Mutating a nanobody against UPF0102 protein KC992_03225

The target was UPF0102 protein KC992_03225 from Candidatus Saccharibacteria bacterium, possibly a single domain of it.

Target sequence: MSTTSAGREAESTVTRFLESNGHRIEAQNWRTRWCEIDIVSIKHKCVYFTEVKYRSSSDWGSGLEYITPNKLKQMKFAAEFWLAEHNWKGEAVLLGAEVDGDGVIALVEI

Starting nanobody, numbered sequentially rather than by an antibody scheme: DVQLVESGGGLVQPGGSLRLSCAASESTFPIRIVAWYRQGPGEQRELVAVILLSGASRYADSVKGRFTISRDNAKNMVYLLMSNLRPEDTAVYYCNRYDGGPWGQGTQVTVSS

All structures and all gains or losses in binding described here were computed predictions, unconfirmed by experiment.

The first candidate carried R32N in the nanobody's CDR1. Arg32 had rested against target Ala84 and hydrogen-bonded to Asn87, with its positive charge near target Lys89. The candidate scored below the starting design. No reliable binding pose emerged, perhaps because asparagine was too short to reach the same surface.

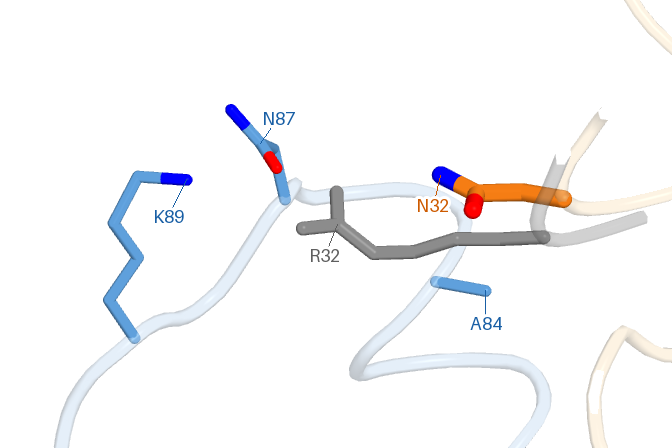
R32N, with the old side chain in gray, the new one in orange, and target Ala84, Asn87 and Lys89 in blue. These views use one predicted model apiece and draw its polar contacts as dashes; some don't hold up in repeat predictions, and the text doesn't count them.

Y98T replaced a CDR3 tyrosine that lay against target Phe81. It scored about level with the starting design and was not kept. Threonine still touched Phe81 and added a hydrogen bond to target Glu85, which may have offset the loss of the ring.

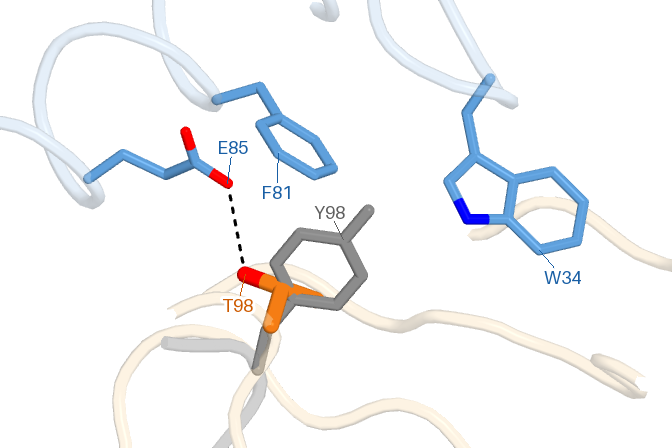
Y98T with target Trp34, Phe81 and Glu85.

In CDR2, R58P removed an arginine that leaned on target Trp34 and Phe77. The score fell below that of the starting design. The pose became uncertain; proline probably could not span the two rings and may also have strained the backbone.

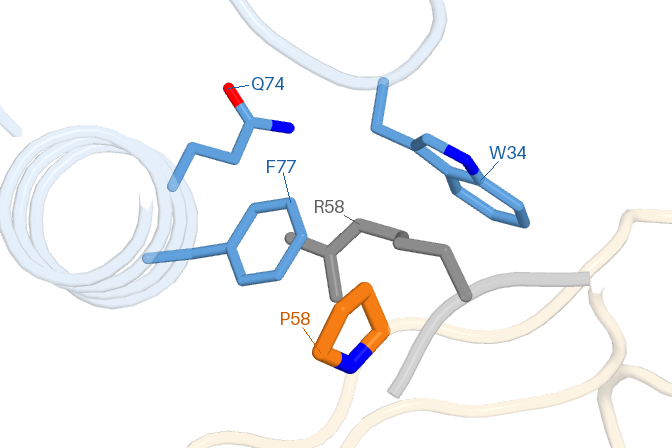
R58P with target Trp34, Gln74 and Phe77.

L53E changed a CDR2 residue that hydrogen-bonded to target Glu80 through its backbone. This candidate scored neither clearly above nor below the starting design, so leucine stayed. The glutamate only grazed Glu80, suggesting that the leucine side chain was not essential.

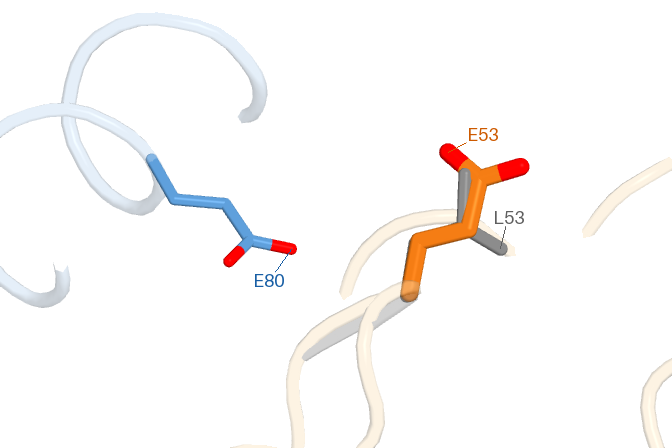
L53E with target Glu80.

L53R put a positive charge at the same position, whose backbone had bonded to target Glu80. It scored below the starting design. Arginine might have seemed a natural partner for the acid, but the complex could not be placed with confidence, and the contacts did not explain why.

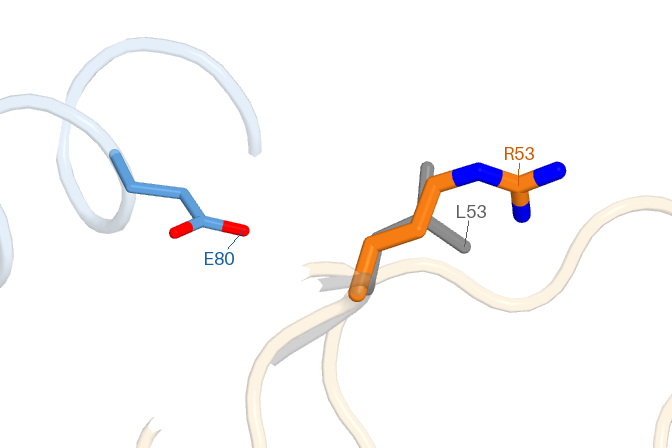
L53R with target Glu80.

Next door, S54P replaced a serine that held target Glu80 with both backbone and side-chain hydrogen bonds. The candidate came in below the starting design. It had no dependable pose. Proline lacks both a backbone NH and a hydroxyl, so it presumably could make neither bond.

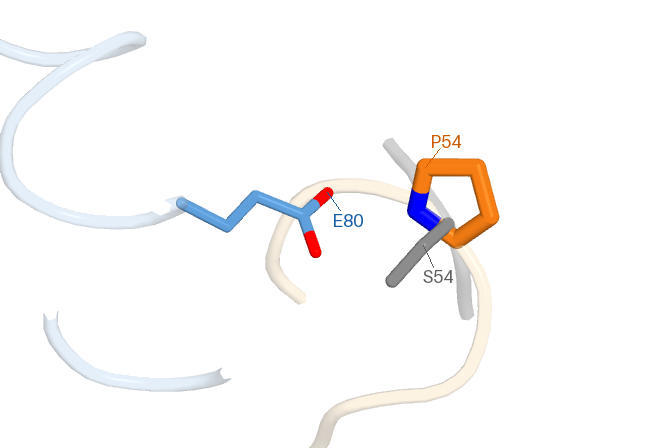
S54P laid onto the earlier design's pose, with target Glu80.

V50Q put an amide in place of the CDR2 valine that touched target Trp34. Its score was below the starting design's. The binding mode was left unresolved, plausibly because a polar group was a poor fit beside the target's aromatic rings.

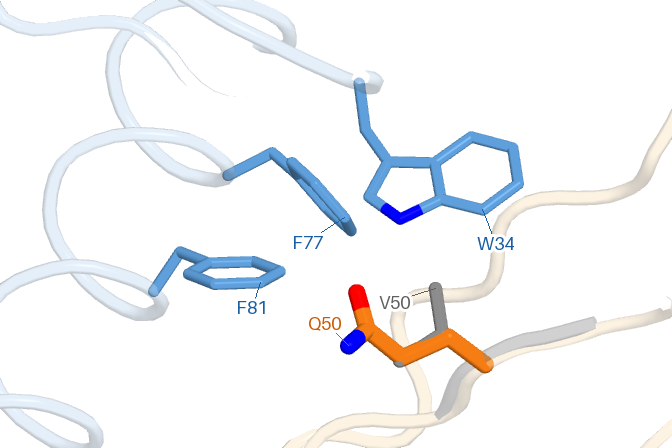
V50Q laid onto the earlier design's pose, with target Trp34, Phe77 and Phe81.

V50L lengthened that same valine, next to target Trp34, by one carbon. It scored above the starting design and became the best design so far. Leucine kept the Trp34 contact and also reached target Phe77, probably filling space between the rings while keeping the spot nonpolar.

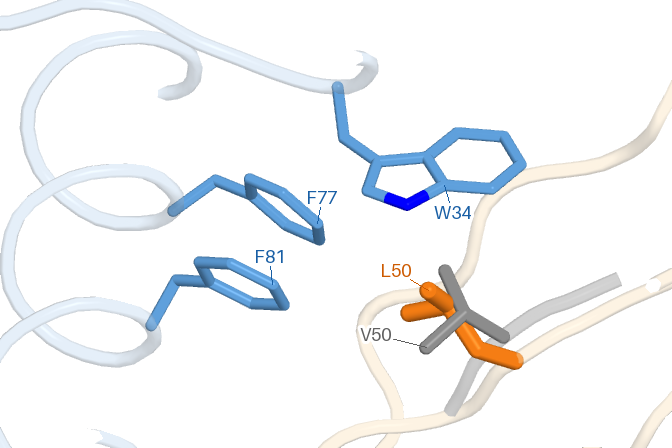
V50L with target Trp34, Phe77 and Phe81.

With Leu50 carried forward, V34A trimmed the nanobody's Val34, a CDR1 residue with no consistent target contact. The candidate scored below the best design so far. No trustworthy pose was found. Interface contacts offered no explanation, though the valine may have supported the nanobody's own fold.

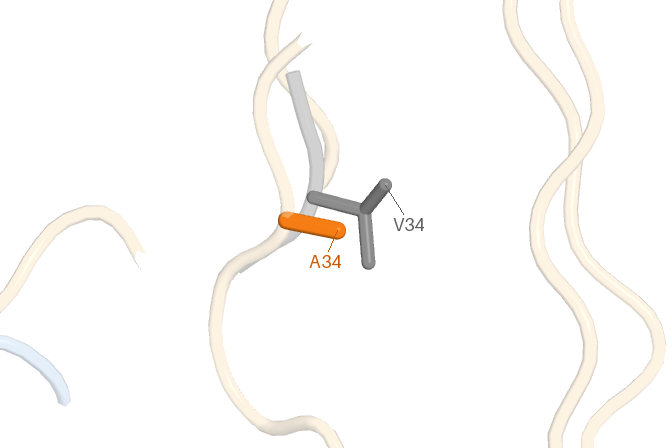
V34A, with no target residue close enough to be drawn.

A56V enlarged a CDR2 alanine that sat against target Phe77. The score dropped far below that of the best design so far. The pose was uncertain, and one possibility was that valine, which branches right beside the backbone, crowded a spot where a methyl group had fitted.

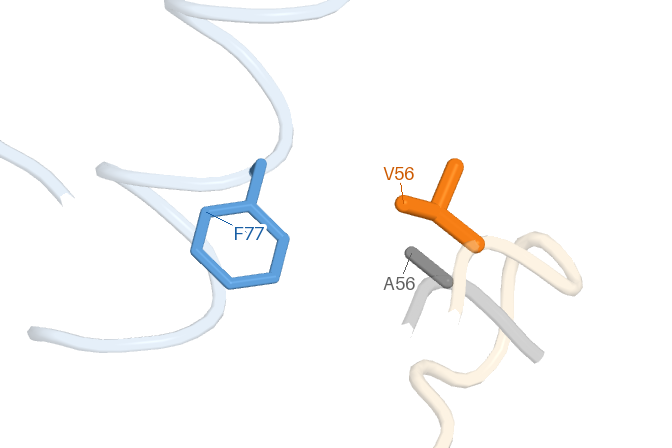
A56V with target Phe77.

R58N exchanged the arginine lying against target Trp34 and Phe77 for a short polar residue. This candidate landed far below the best design so far. It gave no convincing complex, probably because asparagine, like proline, lacked the reach to cover both rings.

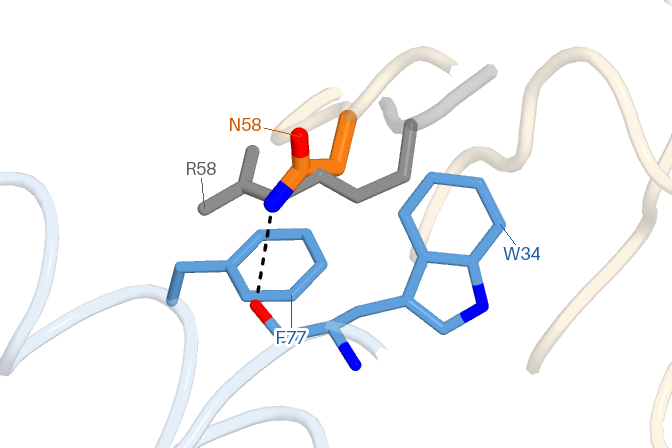
R58N with target Trp34 and Phe77.

Y98N replaced Tyr98, which in the Leu50 design both touched target Phe81 and hydrogen-bonded to target Trp34. It scored far below the best design so far. The pose could not be settled. Threonine had been tolerated, albeit before V50L, so the missing ring alone seemed an incomplete explanation; asparagine may have offered too little nonpolar surface to Phe81.

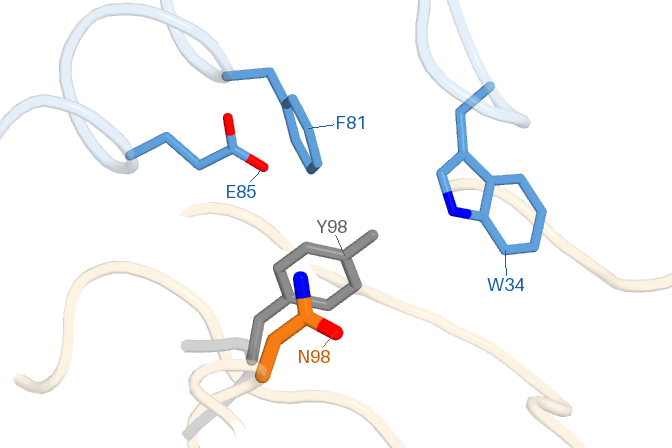
Y98N with target Trp34, Phe81 and Glu85.

L50I swapped the leucine touching target Trp34 and Phe77 for its isomer. The result was a score below the best design so far. Isoleucine kept Trp34 but met Phe81 instead of Phe77. Since valine had also missed Phe77, leucine's advantage seemed to lie in branching farther from the backbone, where it could reach that ring.

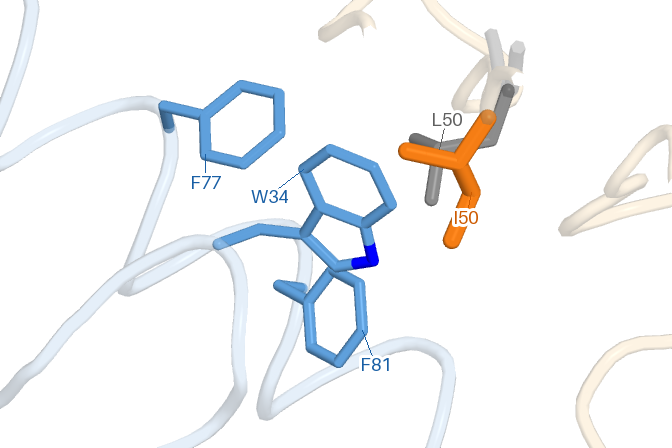
L50I with target Trp34, Phe77 and Phe81.

R58L offered target Trp34 and Phe77 a purely nonpolar neighbor in place of arginine. It scored far below the best design so far. Again no reliable pose appeared. Hydrophobicity alone evidently did not suffice, and arginine's length and flat, charged tip, which can stack on aromatic rings, were probably what suited the site.

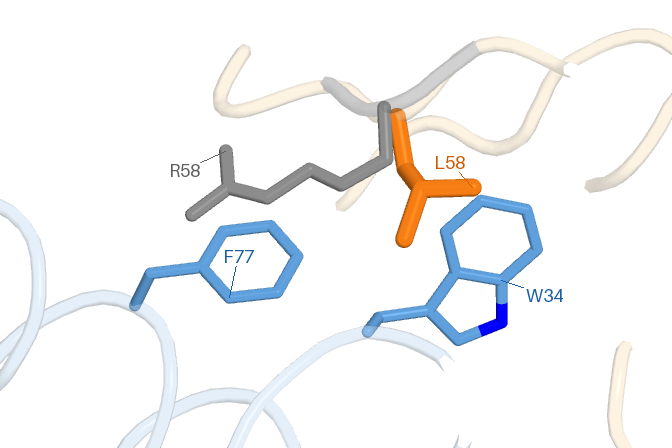
R58L laid onto the earlier design's pose, with target Trp34 and Phe77.

R32Y introduced a ring at Arg32, which now lay on target Ala84, hydrogen-bonded to the backbone of Trp88 and remained close to Lys89. The candidate scored about even with the best design so far and was set aside. Tyrosine only brushed Ala84, so any relief from removing the like charge may have been canceled by lost contact.

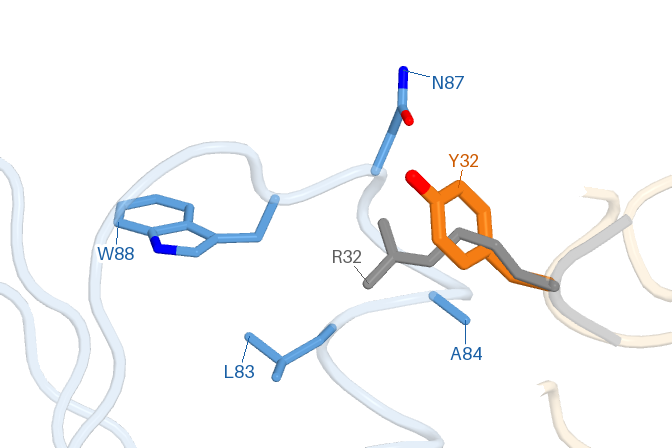
R32Y with target Leu83, Ala84, Asn87 and Trp88.

R32K kept the positive charge of that arginine, with its contacts to target Ala84 and the Trp88 backbone, but changed the tip. The score rose far above that of the best design so far, and Lys32 was carried forward with Leu50. Lysine rested on Ala84 and showed no new contact that explained so large a gain. Its slim, flexible chain may simply have fitted this edge better than the other side chains tried.

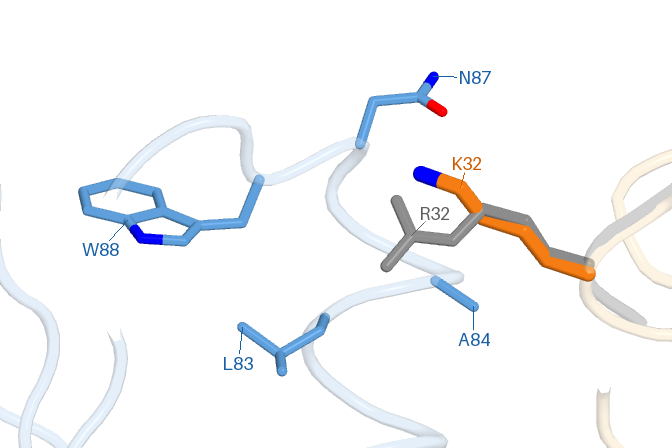
R32K with target Leu83, Ala84, Asn87 and Trp88.

A56M placed a long side chain where alanine had touched only target Phe77. It scored above the best design so far and took its place. Methionine lay against target Lys76, Phe77 and Glu80. Unlike valine it is unbranched, which probably let it pass through a tight spot and spread along the helix.

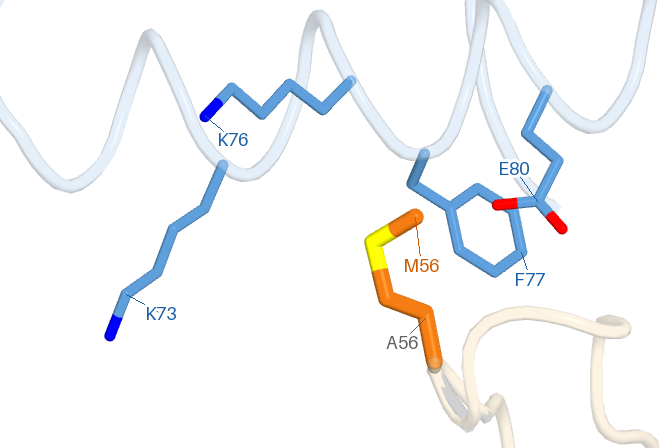
A56M with target Lys73, Lys76, Phe77 and Glu80.

S54L replaced the serine that made two hydrogen bonds to target Glu80. This candidate scored far below the best design so far and was dropped. Leucine kept the backbone bond and pressed against Glu80, but the side-chain bond was gone. Together with the proline result, this suggested that the hydroxyl mattered and that nonpolar contact could not replace it.

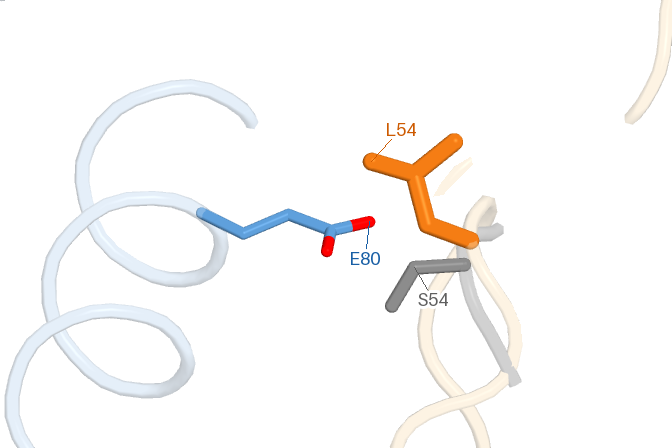
S54L with target Glu80.

The overall best design combined R32K, V50L and A56M. It scored far above the starting design, and its interface was predicted with confidence. In this model Lys32 also hydrogen-bonded to target Asn87 and still lay near Lys89, so its gain could not be credited to escaping that like charge.

Final sequence: DVQLVESGGGLVQPGGSLRLSCAASESTFPIKIVAWYRQGPGEQRELVALILLSGMSRYADSVKGRFTISRDNAKNMVYLLMSNLRPEDTAVYYCNRYDGGPWGQGTQVTVSS

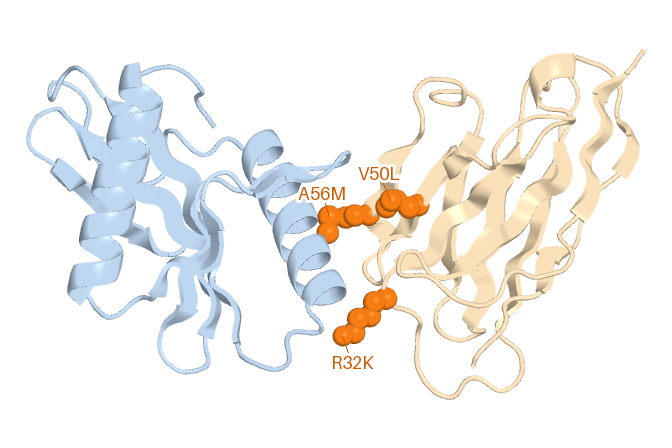
The whole final complex, with the target in pale blue, the nanobody in pale orange and the side chains that differ from the start as orange spheres.

The predictions favored a binder that covered the target's aromatic patch, formed by Trp34 in a loop and the helical Phe77 and Phe81, while hydrogen-bonding to Glu80. CDR2 did most of this work, with leucine at 50 and arginine at 58 each spanning Trp34 and Phe77, a long unbranched methionine at 56, and serine at 54 bonding to Glu80 alongside the backbone of 53. Lysine was preferred at 32, beside target Ala84. Tyrosine at 98 served both Phe81 and Trp34, though threonine had scored similarly in the starting design. The nanobody's Ile33, Leu47 and Leu52 added nonpolar contacts but were never varied.

The predictions disfavored shorter replacements for Arg58, loss of the hydroxyl at 54, a polar residue at 50, and branching next to the backbone at 50 or 56. They also went against asparagine at 32 or 98, arginine at 53 despite the nearby acid, and trimming the nanobody's Val34, even though it made no steady contact with the target.